The target is a PEP-utilizing enzyme from Rhodococcus pyridinivorans, or possibly one domain of it: MNSNEVNSTMSGNWRVASPGEVRGRAVVVRSQVDLARVTPGSVLVATQTDVNYAAQMLTAAAVLTEDGGRYSHAAIFCRENAIPCMVGIEGLLDAVTDGAEIVVSTGNRTLEIREVQA

The starting nanobody, numbered sequentially along its chain, is: QVQLVESGGGLVQAGGSLRLSCVVSGSTFNPFFVGWYRQAPGKQRELVAAIVEGRPIYYVDSVKGRFTISKDNAKKTVYLQMNSLKPEDTADYFCNLFLDSYNGEQVWGQGTQVTVSS

This is the structural model for those sequences.
């Protein structure tokens, strides 16, 4: 662990739409232009998703959304395509800095967020 | 500059077949995502089929068993074989791909129109 690295852990009774244990770099998607930064190994972080996200969700290692439940677009799409996914993560966009390393555990319903302090 | 040229559309009776082609020029062909989308008038563009690095080939439910996506890296070409066509498949069809260059920017061609008469 680097001396400048800040780790934080979130946990909650979030909905696991599709199980998985992954590590990747967060891409925080607030607009259509941000989707272009999603590559293999990205953890896609958004308030919610829609049909315009399909290619990026298929590409991402995991999908995390702040809003949504069992029937949200993200939940249905990720479940159908076996993409690791949790939804309804209150406070998600406030907690995750774009580019941070995230360790996602759907089994434990946890996120470990690893950032380098400026 | 990357250019995408779709072809192979046309008018076909229900139950018929068409093969769409998408030729890519102006770049090295090293995509981690290749996909076919369609857009009917007044509707959102929909991902129909995709080859995604590290994942099973994706098909939207409405075309499973009828459509087949493939690619030929040597010819920088993506194909969509469409069998058992239905009037509901009527749309403009577009290919799109993500290249290993980190800009991630999507480039769209003019598309190729598919019209399925009943």
């Amino acid at each position: 662990m680097n001396s400048n690295e800040v780790n934080s852990t979130m946990s909650g009774n979030w909905r696991v739409a599709s199980p998985g244990e992954v590590r990747g770099r967060a891409v925080v998607v607030r607009s259509q232009v941000d989707l272009a930064r999603v590559t293999p190994g990205s953890v896609l972080v958004a308030t919610q998703t829609d049909v315009n996200y399909a290619a990026q969700m298929l590409t991402a290692a995991a999908v995390l959304t702040e809003d949504g439940g069992r029937y949200s677009h993200a939940a249905i799409f990720c479940r159908e395509n076996a993409i690791p996914c949790m939804v309804g993560i209150e406070g998600l966009l406030d907690a995750v800095t774009d580019g941070a390393e995230i360790v996602v555990s759907t089994g434990n319903r946890t996120l470990e967020i690893r950032e380098v302090q400026a | 500059q990357v250019q995408l040229v779709e072809s192979g559309g046309g008018l076909v009776q229900a139950g018929g077949s068409l093969r769409l082609s998408c030729v890519v020029s102006g770049s090295t062909f090293n995509p981690f995502f290749v996909g076919w989308y369609r857009q009917a008038p007044g509707k959102q563009r929909e991902l129909v089929a995709a080859i995604v690095e590290g994942r099973p080939i994706y098909y939207v439910d409405s075309v499973k068993g009828r459509f087949t996506i493939s690619k030929d890296n040597a010819k920088k070409t993506v194909y969509l074989q469409m069998n058992s066509l239905k009037p509901e498949d009527t749309a403009d069809y577009f290919c799109n791909l993500f290249l290993d260059s980190y800009n991630g920017e999507q480039v769209w061609g003019q598309g190729t129109q598919v019209t399925v008469s009943s």

Every structure and binding outcome here is computed, and none has been measured.

The first candidate carries Phe32Tyr in CDR1 and Tyr58Asn in CDR2, which greatly weaken predicted binding. At the start, Phe32 rests against the target's Thr39, Pro40 and Thr59, while Tyr58 covers its Leu58, Phe77 and Asn81. The variant cannot be placed reliably. Losing a broad ring over hydrophobic side chains seems the likelier cause, though the changes are not separated.

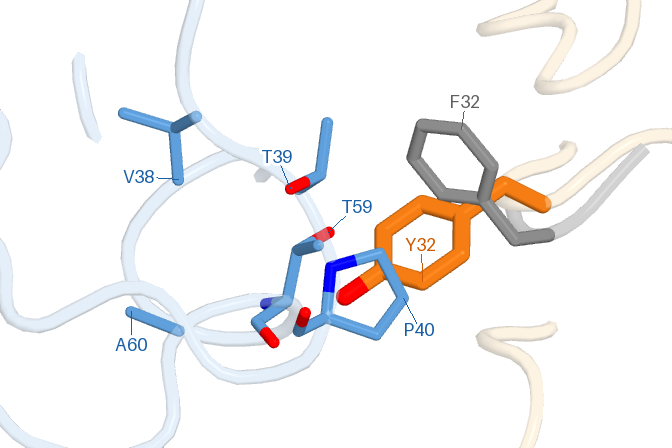
Phe32Tyr on the earlier pose, near target Thr39, Pro40 and Thr59, with the old side chain gray, the new one orange and target residues blue. Each close-up shows one of several predicted models, with close polar atoms joined by dashes; the discussion ignores those that don't recur across predictions.

Set against the same parent sequence, a variant with Phe32Asn and, in CDR3, Phe98Tyr is predicted to bind far less well. Phe98 had been touching target Ala55 and Gln56, but now no trustworthy pose emerges. A small, polar asparagine is probably a poor substitute for a ring against Pro40.

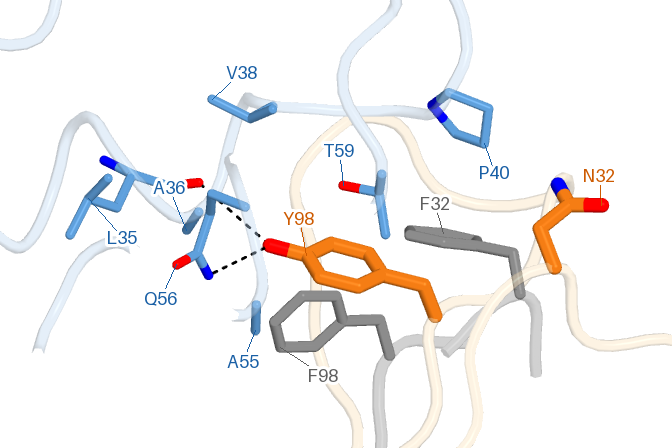
Phe98Tyr and Phe32Asn, with target Pro40, Ala55, Gln56 and Thr59.

Phe98Tyr with Tyr102Arg probably leaves the binder holding the target more tightly. The pose shifts, and ring 98 moves from target Ala55 and Gln56 to Pro40 and Thr59. Position 102, previously without a steady contact, just grazes Pro40. The binder's Tyr37 and Pro56 gain contacts, while its Arg55 loses some. Both changes are carried forward, and tyrosine's acceptance here points to Asn32 as the previous candidate's problem.

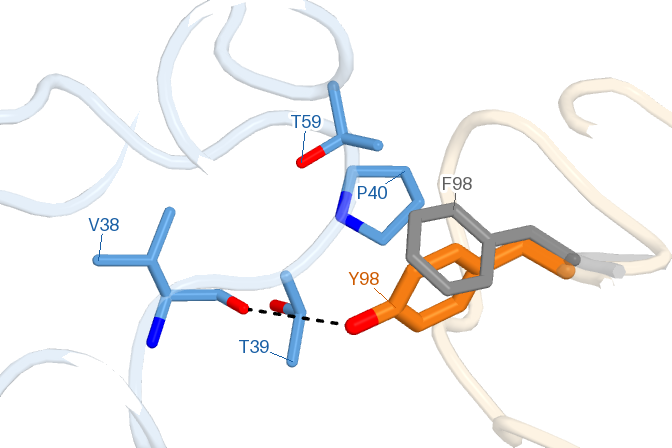
Phe98Tyr, with the old binder laid onto the new pose, near target Pro40 and Thr59.

Arg55Ile and Pro56Asn in CDR2, with Ser101Trp in CDR3: a much worse binder by prediction. In the parent sequence, Arg55 hydrogen-bonds to the backbone of target Leu58 and Ala60 and leans on Ile83. Pro56 touches target Asn81, and Ser101 makes a backbone hydrogen bond with target Gly41. The variant finds no dependable pose, perhaps partly because isoleucine's side chain cannot donate hydrogen bonds.

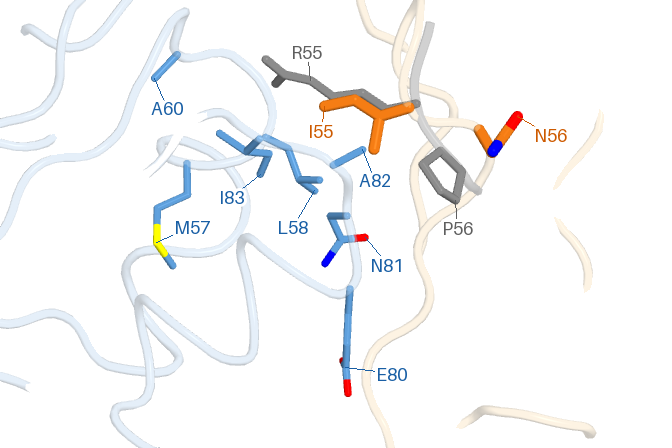
Arg55Ile and Pro56Asn on the earlier pose, near target Leu58, Ala60, Asn81 and Ile83.

Pro56Glu, Tyr98Ser and Gly104Val sharply weaken modelled binding. Glu56 gives up the contact with target Asn81, and Ser98 loses both Pro40 and Thr59. Val104 settles against Thr39, which glycine only brushed, but that seems a poor return for a whole aromatic ring.

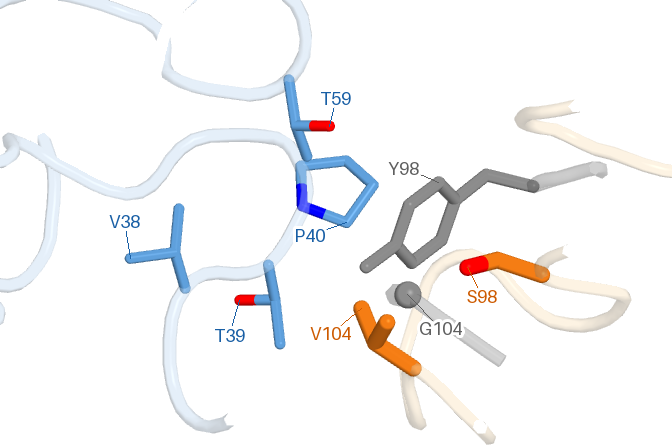
Tyr98Ser and Gly104Val, with target Val38, Thr39, Pro40 and Thr59.

When Glu53Arg in CDR2 and Glu105Leu in CDR3 are compared with the parent sequence, predicted binding is inferior. Neither position touches the target steadily, before or after. Nearby, the binder's Phe33 trades target Thr59 for Ala55, Pro56 lets go of Asn81, and Arg55 gains contacts. None of this clearly explains the loss.

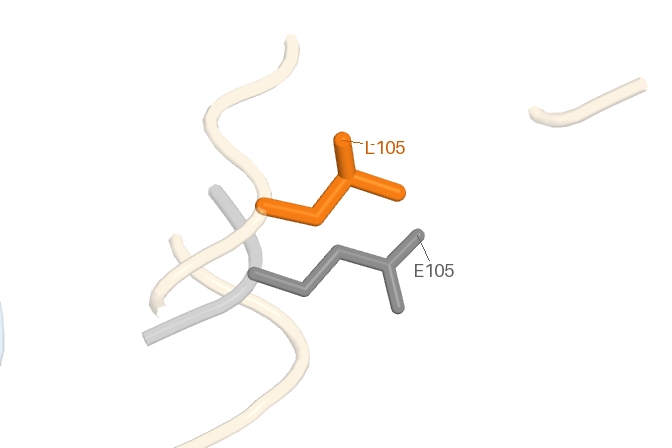
Glu105Leu, with no target residue close enough to draw.

Phe32Ser, Val52Trp and Arg55Asn probably leave the binder attached far less tightly. No credible pose remains. Serine removes the ring from target Pro40 and Thr59, and asparagine may be too short for arginine's backbone bonds. Tryptophan also adds great bulk in CDR2, where valine only skimmed target Leu58. Any of the three could be responsible.

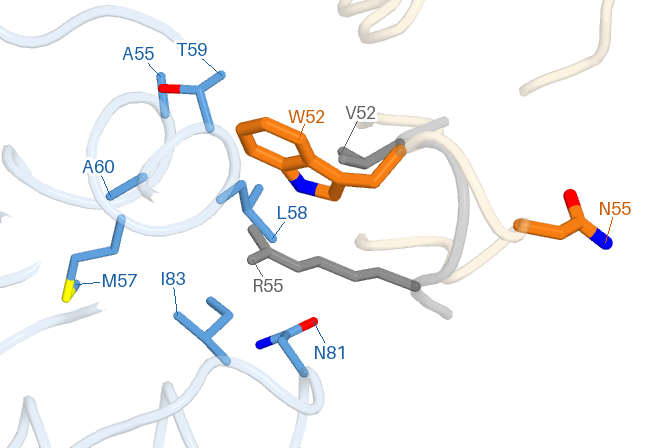
Arg55Asn and Val52Trp on the earlier pose, near target Leu58, Thr59, Ala60 and Ile83.

Phe32Leu with Tyr98Leu: a worse binder, as modelled. Both rings had lain against target Pro40 and Thr59. In a shifted pose, Leu32 keeps only Pro40, and Leu98 hardly reaches either. Hydrophobicity alone appears insufficient here, perhaps because a flat ring covers proline better than a branched chain does.

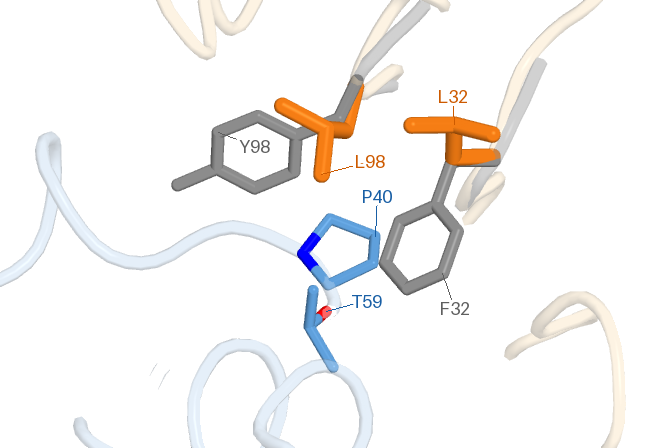
Tyr98Leu and Phe32Leu, with the old binder laid onto the new pose, beside target Pro40 and Thr59.

Phe33His in CDR1, together with Arg55Pro and Pro56Asp, severely weakens computed binding. These positions had met target Thr59, the backbone of Leu58 and Ala60, and Asn81, respectively. Now the binder has no convincing placement. Proline cannot supply arginine's hydrogen bonds, and moving a proline along the loop may also reshape CDR2.

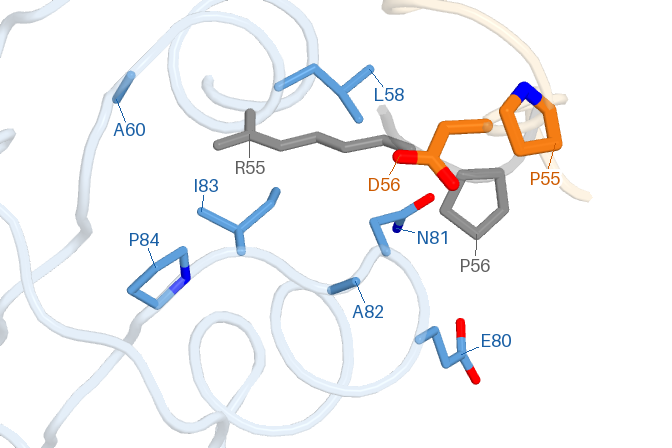
Arg55Pro and Pro56Asp on the earlier pose, near target Leu58, Ala60, Asn81 and Ile83.

The variant with Val52Tyr and Asp100Phe is predicted to be far inferior to the parent sequence. Val52 had only light contact with target Leu58, as did Asp100 in CDR3 with Pro40, and the two new rings yield no reliable pose. A light contact need not mean spare room, and both large residues tried at 52 may crowd the interface.

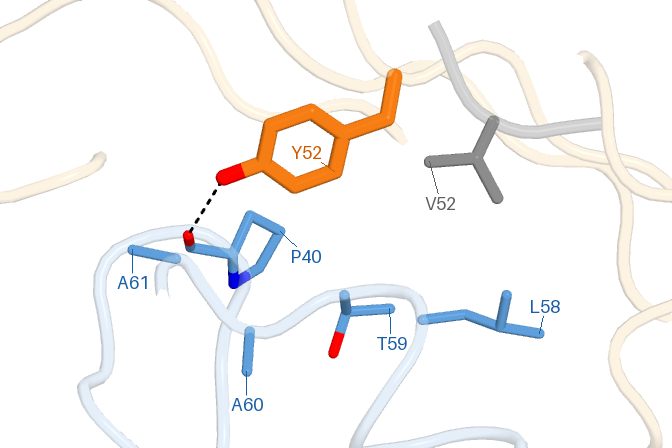
Val52Tyr, with target Leu58, Thr59 and Ala60.

Phe32Tyr, Phe33Leu and Tyr58Trp probably make the binder grip more tightly. The pose shifts, and Tyr32 adds target Thr39 to Pro40 and Thr59. Position 33 moves from Thr59 to Ala55, and Trp58 keeps target Leu58 and Phe77 under a larger ring. Tyr98 leaves Pro40 and hydrogen-bonds to target Gln56, while Ser101 makes a backbone hydrogen bond with Thr39.

No single change can claim the gain, and all three join the parent sequence. Since Tyr32 is accommodated here, Asn58 looks more suspect in the first candidate.

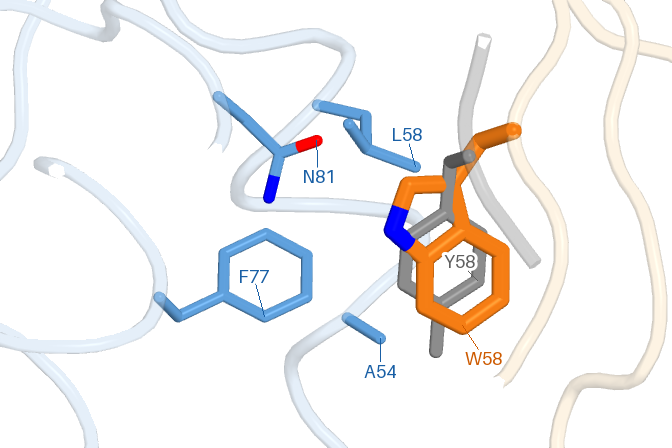
Tyr58Trp, with target Ala54, Leu58, Phe77 and Asn81.

Leu99Ala and Asp100Ser in CDR3: a better binder in the prediction. Position 99 has no steady contact either way, position 100 loses a faint touch on target Thr39, and Ser101's bond to Thr39 disappears. The contacts do not explain the improvement, though smaller side chains might let the loop settle more easily. Both changes are kept.

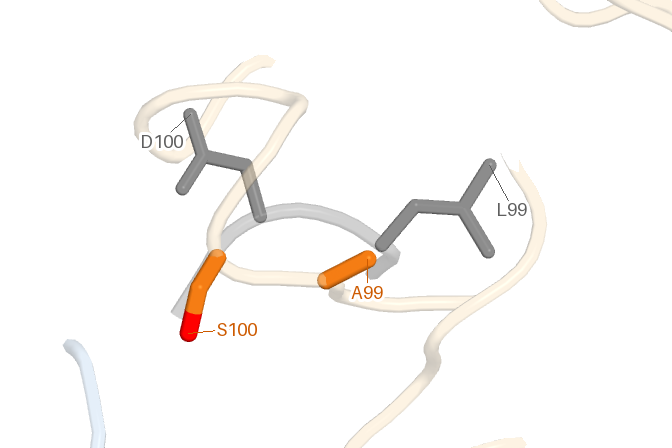
Asp100Ser and Leu99Ala, with no target residue close enough to draw.

Leu33Phe with Arg55Tyr weakens predicted binding. The binder adopts a different pose, in which Phe33 touches target Leu58 and Thr59 as well as Ala55. Tyr55 lies against Ala54 and Phe77, abandoning arginine's contact with Ile83 and its hydrogen bond to the Asn81 backbone. The added hydrophobic contact apparently fails to replace that polar anchor.

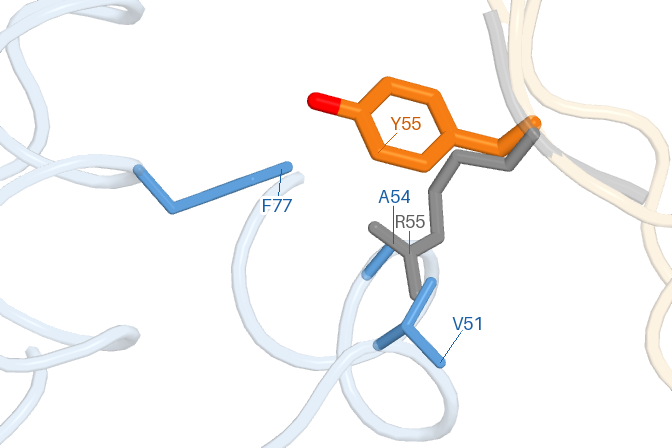
Arg55Tyr, with the old binder laid onto the new pose, near target Val51, Ala54 and Phe77.

Against the parent sequence, Tyr32Leu with Tyr98Phe gives much poorer computed binding. Leu32 again holds only target Pro40, giving up Thr39 and Thr59. Phe98 touches Gln56 and Thr59 but lacks the hydroxyl for the Gln56 hydrogen bond. Both losses may contribute.

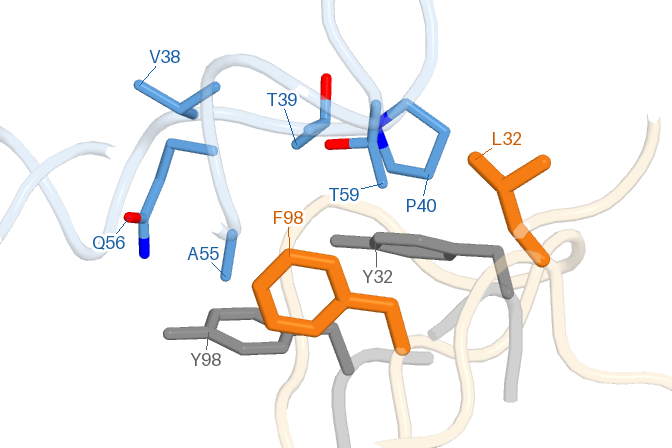
Tyr98Phe and Tyr32Leu, with target Thr39, Pro40, Gln56 and Thr59.

Tyr32Phe and Arg55Asn probably leave the binder with a far looser hold. As the pose shifts, Phe32 leaves target Thr39, Pro40 and Thr59 for Leu58, and Asn55 touches Ala54 instead of Asn81 and Ile83. Phenylalanine sat against Pro40 in earlier parent sequences, so losing arginine may be what displaces the binder.

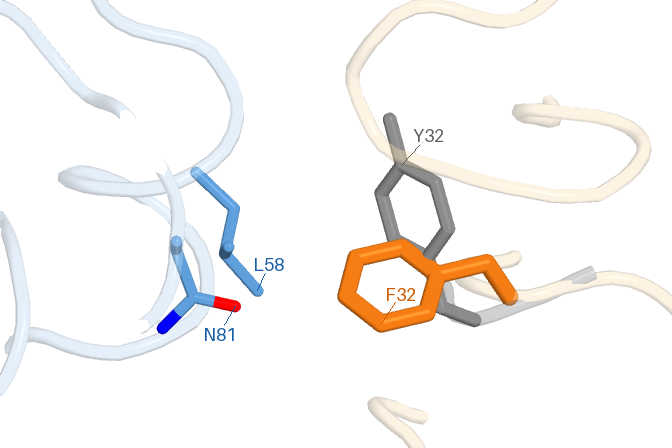
Tyr32Phe, with the old binder laid onto the new pose, near target Leu58 and Asn81.

Tyr32Arg with Gly104Asp: a much worse binder, by computation. Arg32 retains only target Pro40, and Asp104 loses glycine's slight contact with Ala36. Tyr98 swaps its Gln56 hydrogen bond for one to the backbone of target Val38. A flexible, charged chain at 32 seems unable to cover what the ring did.

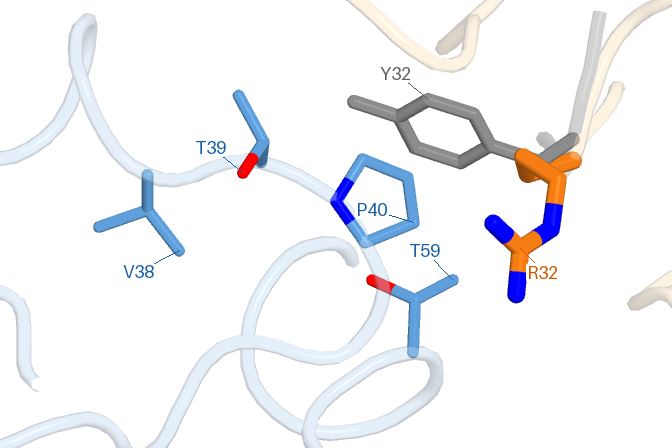
Tyr32Arg, with target Val38, Thr39, Pro40 and Thr59.

The best design overall is the candidate that introduced Leu99Ala and Asp100Ser, on top of Phe32Tyr, Phe33Leu, Tyr58Trp, Phe98Tyr and Tyr102Arg. It is predicted to bind far better than the start, with moderate confidence in its interface. Its sequence is: QVQLVESGGGLVQAGGSLRLSCVVSGSTFNPYLVGWYRQAPGKQRELVAAIVEGRPIWYVDSVKGRFTISKDNAKKTVYLQMNSLKPEDTADYFCNLYASSRNGEQVWGQGTQVTVSS

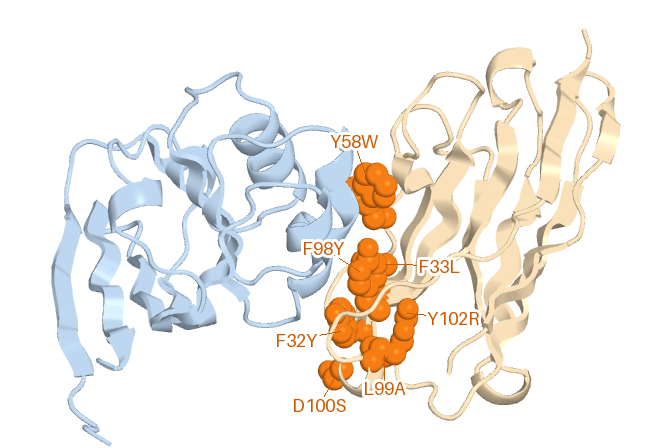
The final complex, with the target pale blue, the binder pale orange and the side chains that differ from the start as orange spheres.

So what does this target want? The predictions favor an aromatic ring at binder position 32, where tyrosine spans the target's Thr39, Pro40 and Thr59. They favor another at 58, where tryptophan covers target Leu58 and Phe77 and, in the final model, hydrogen-bonds to Asn81. Position 98 suits tyrosine, which can hydrogen-bond to target Gln56. Position 55 suits arginine, long enough to reach the target's backbone at Asn81 while lying along Ile83.

Around these, the favored design places modest hydrophobic side chains: Leu33 on target Ala55, Val52 on target Leu58, and framework Leu47 on Ala54 and Ala55. Framework Gln44 adds a hydrogen bond to target Asn52, and small residues do well at 99 and 100.

The predictions argue against removing the rings at 32, 58 or 98, replacing Arg55, or putting a large aromatic at 52. Every candidate that does so is predicted to bind less well, although each carries several changes, so the case rests on the overall pattern.